# Side-chain swaps in a nanobody against sigma factor SigS

The target is the RNA polymerase sigma factor SigS from Cytophagales, possibly a single domain of it.

Target sequence: MSFEKDFIKTIQEKSGIINSICSAYFPKLDDFKDARQDVILQLWRSFPTFRSESKISTWIYKVALNTIIAKSKKVQKHKLNEPISQAHIDQISSSTDLLADGTQEFTWLVSKLDDCDKGIFMLLVEGYTNKEIALILNLTATNVSTRLNRLKNKLKDRYLNEYK

Starting nanobody, numbered sequentially rather than by an antibody scheme: QVQLQESGGGLVEAGGSLRLSCLGSGLGSRQYTMGWFRQAPGKEREFVASIFTVLGIPNYADSVKGRFTISRDNAKNTVYLQMSSLKPEDTAVYYCAGSSPHSPRVWGQGTQVTVSS

Backbone model:
């Protein structure tokens, strides 16, 4: 019980990160809700083994981005080690369902990027280094650097086209 | 809550220079874009300049291109607007704004820039 309450509190406090990632990849409401549910379940699955040596936000980014990228490849839908109740999932979801103007603008900005480049850019915005991004996304540092060069040009074009 | 604090406004003669600063503080979410808008009395707020903070990509309104330079110091979460060759029509309240994937767009309180002839 306290273990489950600790998880729910943690996810509720960080729900903005989860919502931002899910909305960037799945703008349609039904797909967004499916993605968010999958992310919460994967966070639950890894919560018992989550080590407090990393920041909670880094853990959430790692789990959420890898879950969503795998979902885009249609490879997932695995059992949880210890199921979390649907009532707990609903409680988390109901407290975190707001989309802000900044979130919508951000989603538009990245909407044409492939799934990997979206992940790279989100981590870059949060201040992660190329090495950290590579570790989180299971990419090489060279691959991250190559994608960042290409990403810079794509985002420059969108940003300068007065989408504001 | 993220808060933006402008500084560096004041009175300056035409042709002069002034540097505005915008310090971001609060809840720790980085702004992926920070920028400046201005509003003269009786006019609508208008875009001046912005910067994609993590990539350093600036954007300028046509009226200020070549005269204003936007820059950032991500370590301090601070954005600067270097204004040169100032004209009386640059007189306005200058507002800092920031955008984040996790929160609504945030505005500062504004700083007055007055360019005298």
């Amino acid at each position: 019980m306290s273990f489950e309450k600790d998880f729910i509190k943690t996810i509720q406090e960080k729900s903005g990160i989860i919502n931002s990632i899910c909305s960037a990849y799945f703008p349609k409401l039904d797909d967004f809700k499916d993605a968010r549910q999958d992310v919460i379940l994967q966070l639950w699955r890894s919560f018992p083994t989550f080590r407090s040596e990393s920041k909670i936000s880094t853990w959430i980014y790692k789990v959420a981005l890898n879950t969503i990228i795998a979902k885009s490849k249609k490879v997932q839908k695995h059992k949880l080690n210890e199921p979390i109740s649907q009532a707990h999932i609903d409680q988390i979801s109901s407290s975190t369902d707001l989309l802000a103007d900044g979130t919508q603008e951000f989603t538009w900005l990245v909407s044409k990027l492939d799934d990997c480049d979206k992940g790279i850019f989100m981590l870059l915005v949060e201040g992660y280094t190329n090495k950290e991004i590579a570790l989180i996304l299971n990419l090489t540092a060279t691959n991250v650097s190559t994608r960042l060069n290409r990403l810079k040009n794509k985002l420059k074009d969108r940003y300068l086209n007065e989408y504001k | 809550q993220v808060q933006l604090q402008e500084s560096g406004g004041g009175l300056v003669e035409a042709g002069g220079s002034l540097r505005l600063s915008c310090l971001g503080s609060g809840l720790g979410s980085r702004q992926y874009t920070m920028g400046w808008f201005r509003q003269a009395p009786g006019k609508e707020r208008e875009f001046v300049a912005s910067i994609f903070t993590v990539l350093g990509i600036p954007n300028y309104a046509d009226s200020v291109k070549g005269r204003f330079t936007i820059s950032r110091d991500n370590a301090k979460n601070t954005v600067y607007l270097q204004m040169s060759s100032l004209k009386p029509e640059d007189t306005a309240v200058y507002y800092c704004a920031g955008s984040s994937p996790h929160s609504p767009r945030v505005w500062g309180q504004g700083t007055q820039v007055t360019v005298s002839s």

All structures here are computed, so every effect on binding is a prediction rather than a measurement.

## The three binding loops

Step 1 makes S100K/S103T in CDR3. Binder Ser100 only grazes target Gly102 and Thr103, while binder Ser103 shares a backbone hydrogen bond with that glycine. For this variant, binding is predicted to be worse than for the starting design, which remains the parent. The variant cannot be placed reliably on the target, so contacts offer no explanation.

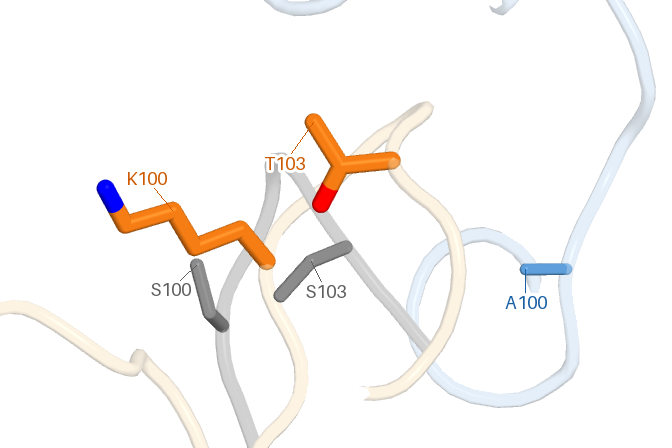
S100K/S103T near target Ala100, with old side chains in gray, new ones in orange and target residues in blue. In every panel, a dashed line is a polar contact in that particular model; a bond that most other predictions lack is treated as absent in the text.

Step 2 makes I57W in CDR2, where the isoleucine rests against target Lys156 and Tyr159. Should this swap be made, recognition of the target is expected to improve. The tryptophan keeps both partners and extends along the same target helix to Lys152 and Leu155. Its broad ring probably covers more of the nonpolar surface formed by the leucine, the tyrosine and the lysine stems. I57W is carried forward.

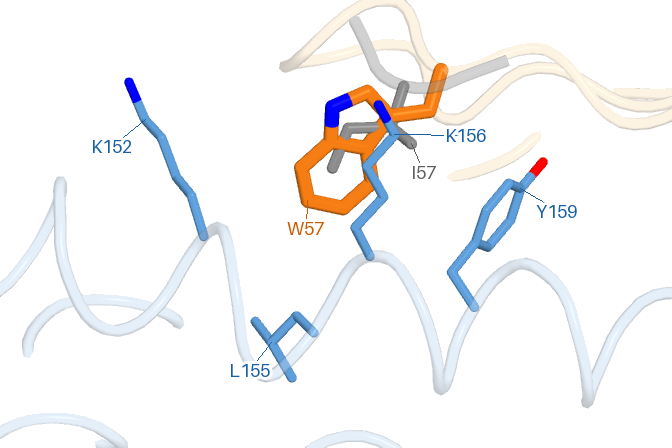
I57W with target Lys152, Leu155, Lys156 and Tyr159.

Step 3 makes T33Y/P58T. In the parent, CDR1 Thr33 hydrogen-bonds to target Tyr159 and contacts Tyr163, and CDR2 Pro58 brushes target Leu160. If both swaps are made, the nanobody is predicted to bind better. Binder Tyr33 lies against both target tyrosines, while Thr58 stays peripheral. Aromatic packing is a plausible cause, although neither swap is tested alone and the backbone bonds from CDR2 to target Tyr159 also rearrange. Both swaps join the parent.

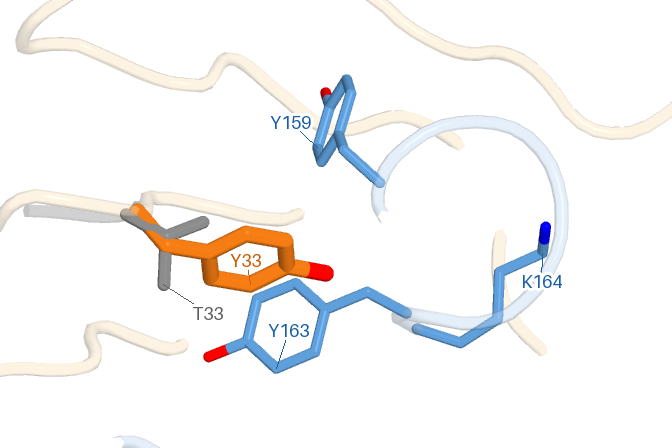
T33Y with target Tyr159, Tyr163 and Lys164.

## CDR2 and CDR3 around target Tyr159 and Glu105

Step 4 makes F52Y/S99I. Binder Phe52 sits among target Leu109, Phe121 and Tyr159, and binder Ser99 hydrogen-bonds to target Glu105 and Tyr163. Applied to the parent, the pair is predicted to be highly detrimental to binding. The nanobody shifts, with its Tyr52 leaving target Leu109 and Phe121 and bonding to Glu105, and its Ile99 meeting target Gln86 and Gly102. The added hydroxyl may suit the nonpolar patch poorly, and isoleucine cannot replace the serine's hydrogen bonds. The parent is kept.

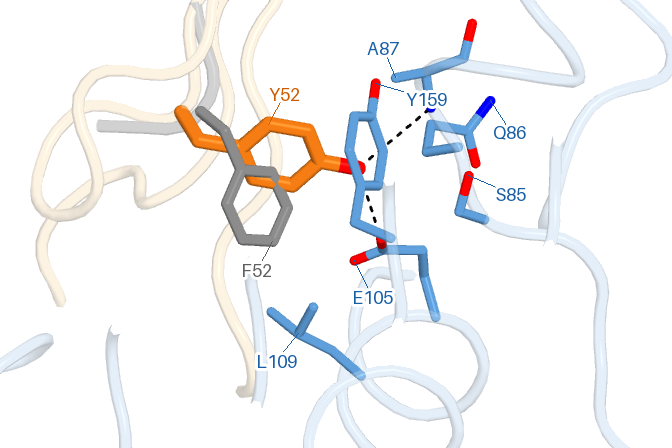
F52Y, with the old binder laid onto the new pose, among target Gln86, Ala87, Glu105, Leu109 and Tyr159.

Step 5 makes S50F/W57D. Binder Ser50 hydrogen-bonds to target Tyr159, and binder Trp57 covers the target helix from Lys152 to Tyr159. Under these swaps, the modelled interface becomes much weaker. Binder Phe50 contacts target Tyr159 and Leu160 without the serine's bonds, and binder Asp57 finds no lasting partner. Losing the tryptophan's packing probably contributes, in line with step 2. Neither swap is retained.

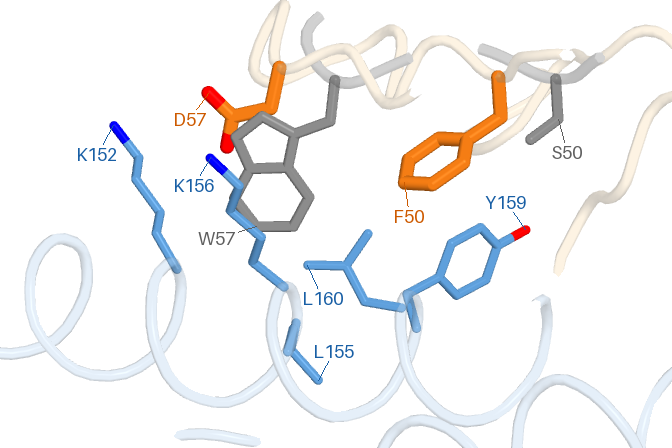
S50F/W57D with target Lys152, Leu155, Lys156, Tyr159 and Leu160.

Step 6 makes S99D, replacing the CDR3 serine that bonds to target Glu105 and Tyr163. For predicted binding, the swap is roughly neutral. The aspartate keeps only the bond to target Tyr163, and binder Phe37, in the framework, gains contact with target Lys164. The serine's bond to the glutamate therefore seems dispensable, or its loss is offset. The parent keeps Ser99.

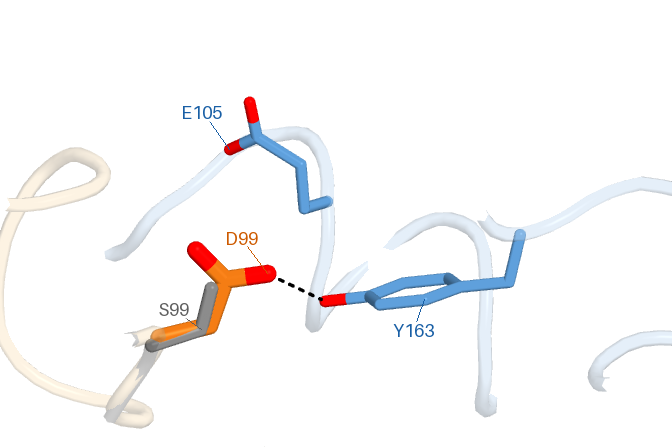
S99D with target Glu105 and Tyr163.

Step 7 makes P101F/R105I in CDR3. Binder Pro101 rests on target Phe106 and Val125, while binder Arg105 forms a salt bridge with target Glu105 and bonds to the backbone of Lys164. For this variant, computed binding is far worse, and it is set aside. No dependable arrangement of the complex emerges, so the cause is uncertain. Isoleucine cannot form the salt bridge, and a rigid phenyl ring may fit poorly in place of the proline.

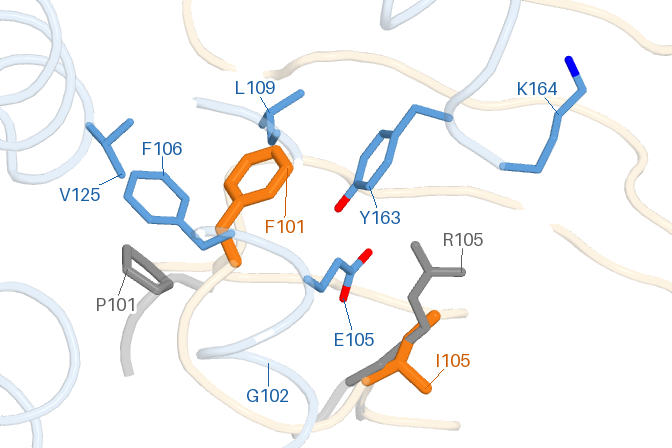
P101F/R105I, laid onto the parent's pose, with target Glu105, Phe106, Leu109, Val125, Tyr163 and Lys164.

Step 8 makes S50R/F52Y, changing the binder serine bonded to target Tyr159 and the phenylalanine that meets target Leu109, Phe121 and Tyr159. Should these swaps be made, recognition is expected to deteriorate sharply. The nanobody moves, and both new residues engage target Glu105, Arg50 by a salt bridge and Tyr52 by a hydrogen bond. Binder Tyr32 loses target Leu109 and Tyr163. The resemblance to step 4 casts suspicion on F52Y, though it is not isolated in either step. The parent stands.

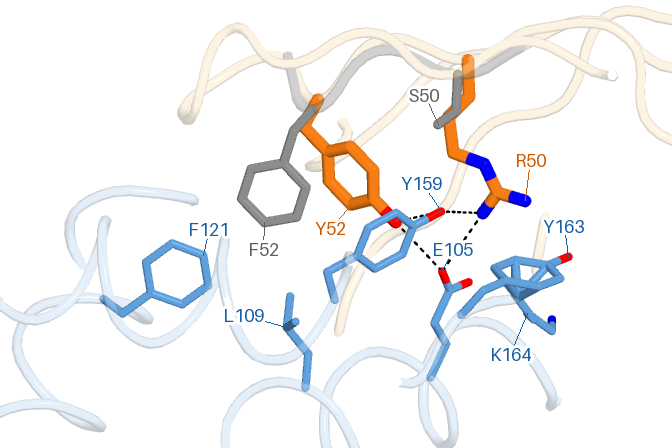
S50R/F52Y with target Glu105, Leu109, Phe121, Tyr159 and Tyr163.

Step 9 makes S50D/S103A. Binder Ser50 bonds to target Tyr159 through both backbone and side chain, whereas binder Ser103 now only skims target Gly102. If the pair is introduced, the nanobody is predicted to bind worse. Binder Asp50 keeps a side-chain bond to target Tyr159 but not the backbone one, and binder Tyr32 and Tyr33 both lose target Tyr163. A small, neutral residue may fit best beside these aromatic rings. The pair is dropped.

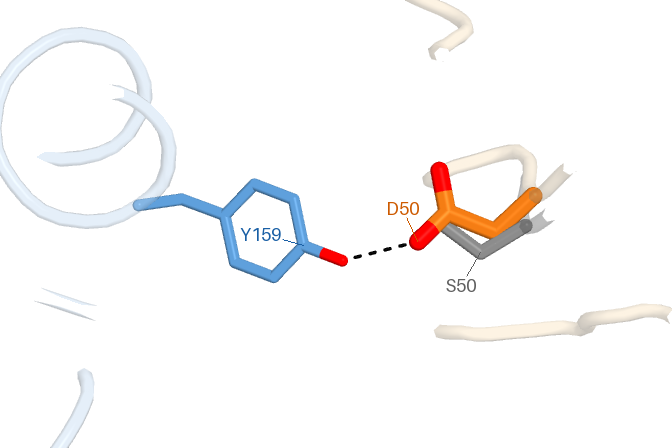
S50D with target Tyr159.

## The target surfaces around Phe106 and Tyr159

Step 10 makes Y32F/Y33L in CDR1. Binder Tyr32 contacts target Phe106, Leu109, Val125 and Tyr163, hydrogen-bonding to the last, and binder Tyr33 lies against target Tyr159 and Tyr163. Applied to the parent, these swaps are predicted to be detrimental. Binder Phe32 holds the nonpolar patch but loses target Tyr163, while binder Leu33 keeps the same partners. The missing hydroxyl at position 32 or the missing ring at 33 could be responsible. Both tyrosines stay in the parent.

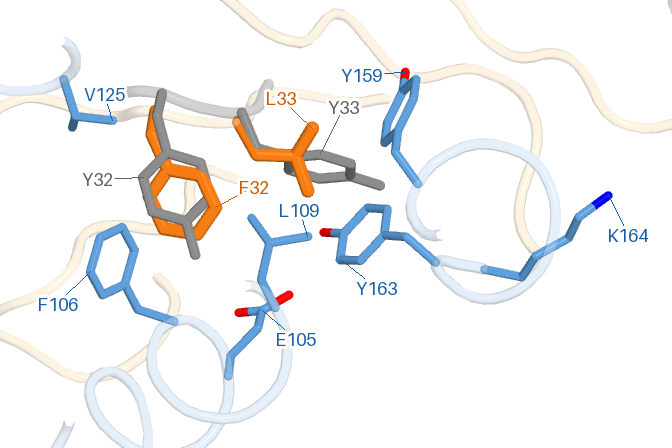
Y32F/Y33L with target Phe106, Leu109, Val125, Tyr159 and Tyr163.

Step 11 makes F52L/P101R. Binder Phe52 touches target Leu109, Phe121 and Tyr159, and binder Pro101 touches target Phe106 and Val125. Under these swaps, the interface is predicted to become stronger. The arginine keeps the proline's partners and adds contact with target Met122, hydrogen bonds to Ser20 and Tyr61, and a salt bridge with Glu126. Binder Leu52 retains only target Tyr159, while binder Leu55 picks up target Phe121. Arginine's nonpolar stem and charged tip appear to match this mixed site, although its effect cannot be separated from that of F52L. Both are carried forward.

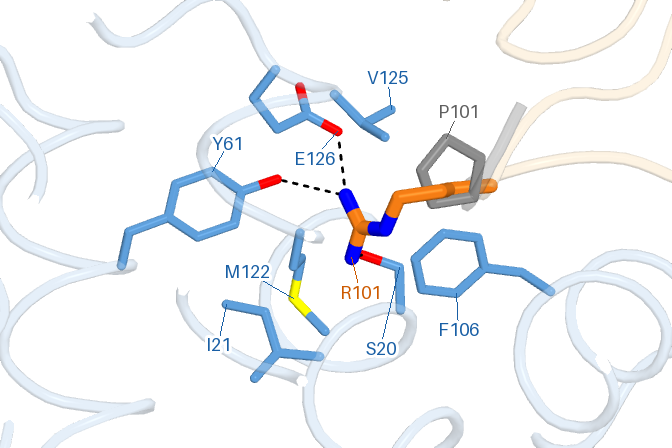
P101R with target Ser20, Tyr61, Phe106, Met122, Val125 and Glu126.

Step 12 makes Y33F/W57K. Binder Tyr33 lies against target Tyr159 and Tyr163, and binder Trp57 spans target Lys152, Leu155, Lys156 and Tyr159. For modelled binding, the pair is strongly detrimental. The nanobody is displaced, with its Phe33 on target Leu160 and its Lys57 touching target Lys152 and pairing with Asp157. The new salt bridge apparently does not make up for the lost aromatic packing. The parent is unchanged.

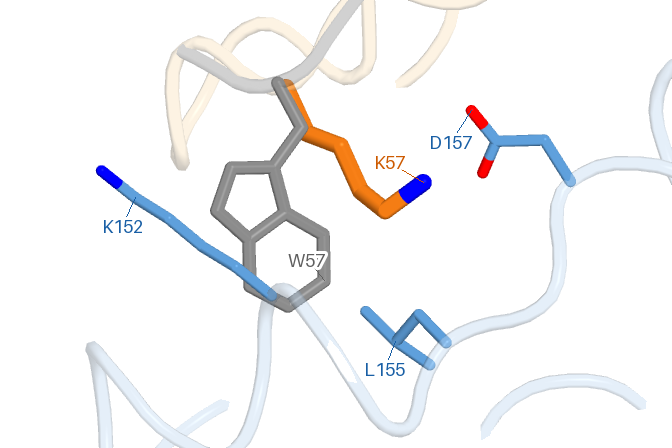
W57K, with the old binder laid onto the new pose, beside target Lys152, Leu155 and Asp157.

## CDR1 and CDR3 around target Val125 and Glu126

Step 13 makes R30T/R105K. Binder Arg30 lies along target Glu126 and bonds to its backbone, and binder Arg105 links target Glu105 with the backbone of Lys164. For this variant, predicted binding is far worse. Binder Thr30 makes only glancing contact with target Val125 and Glu126, and binder Lys105 keeps the salt bridge but loses the backbone bond. Arginine's reach and branched hydrogen-bonding tip probably matter at one or both positions. The parent keeps both arginines.

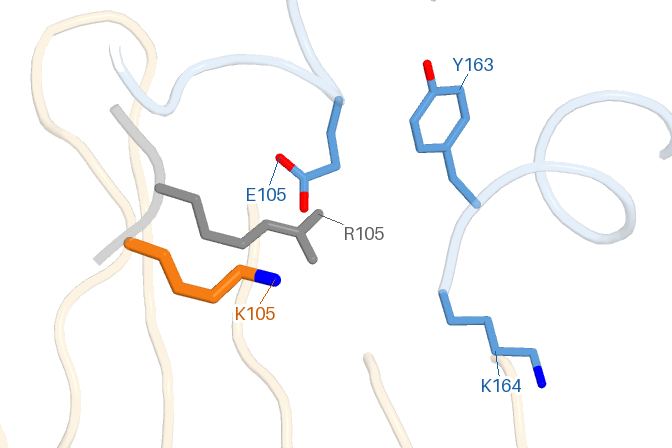
R105K with target Glu105, Tyr163 and Lys164.

Step 14 makes Y32D/Y33N, replacing the binder tyrosines that together cover target Phe106, Leu109, Val125, Tyr159 and Tyr163. Should these swaps be made, recognition is expected to deteriorate greatly. Binder Asp32 scarcely reaches target Val125, although binder Asn33 hydrogen-bonds to both target tyrosines. A short, charged side chain likely leaves the nonpolar patch uncovered, which fits the milder loss in step 10, where a ring remains at position 32. The variant is not adopted.

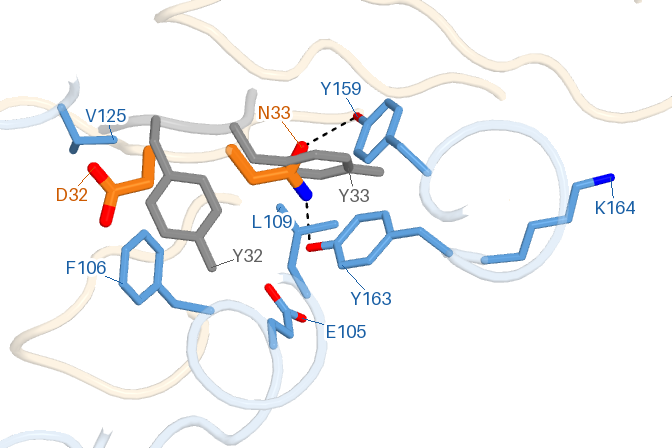
Y32D/Y33N with target Phe106, Leu109, Val125, Tyr159 and Tyr163.

Step 15 makes H102S in CDR3, where the parent's histidine has only faint contact with target Gly16, Ser20, Tyr61 and Glu126. If this swap is made, the nanobody is predicted to bind about equally well. The serine is similarly marginal, near target Ser20, Gly102 and Thr103, which suggests that the position contributes little once binder Arg101 is present. The parent keeps His102.

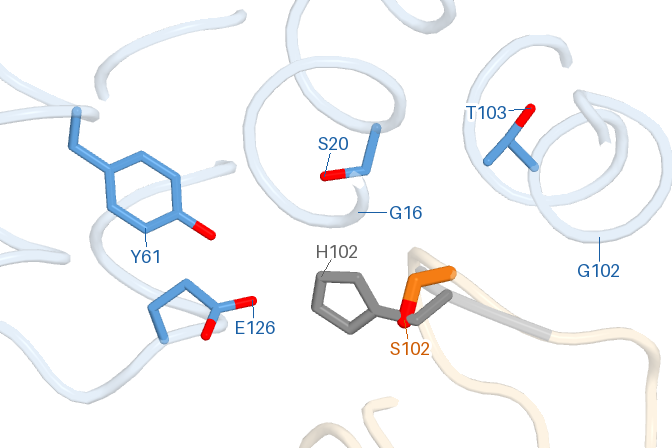
H102S with target Gly16, Ser20, Tyr61, Gly102, Thr103 and Glu126.

## The interface as a whole

The best design is the one from step 11, which carries T33Y/F52L/I57W/P58T/P101R. It is predicted to bind far better than the starting nanobody, and its interface is modelled with confidence.

Final sequence: QVQLQESGGGLVEAGGSLRLSCLGSGLGSRQYYMGWFRQAPGKEREFVASILTVLGWTNYADSVKGRFTISRDNAKNTVYLQMSSLKPEDTAVYYCAGSSRHSPRVWGQGTQVTVSS

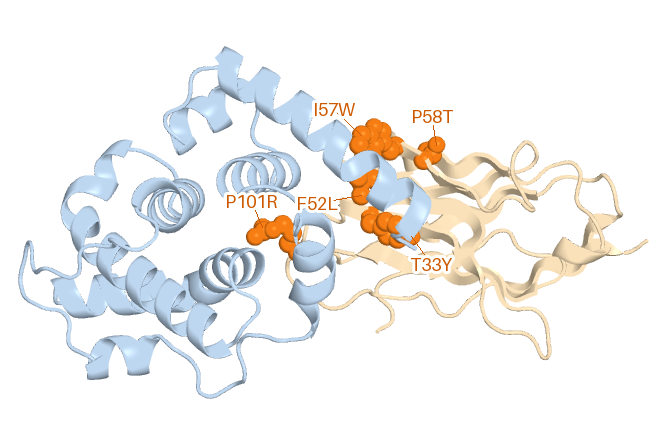
The final complex, with the target in pale blue, the binder in pale orange and the side chains that differ from the start as orange spheres.

The predictions favor aromatic cover of the target's helical surfaces. Binder Trp57, the only gain traced to a single swap, lies along target Lys152 to Tyr159. Binder Tyr33 meets target Tyr159 and Tyr163, and binder Tyr32 covers target Phe106, Leu109 and Val125 while bonding to Tyr163. Nearby, the binder appears best served by a small serine at position 50 and a nonpolar residue at 52.

The predictions also favor arginine at binder position 101, where it crosses nonpolar surface to reach target Ser20, Tyr61 and Glu126, and keeping the arginines at 30 and 105, which bond to the target backbone. Binder position 99 tolerates aspartate and 102 tolerates serine. On the evidence of paired swaps, the binder changes to avoid are charged residues at 32 or 57, bulky or charged ones at 50, tyrosine at 52, and new salt bridges gained at the cost of established packing.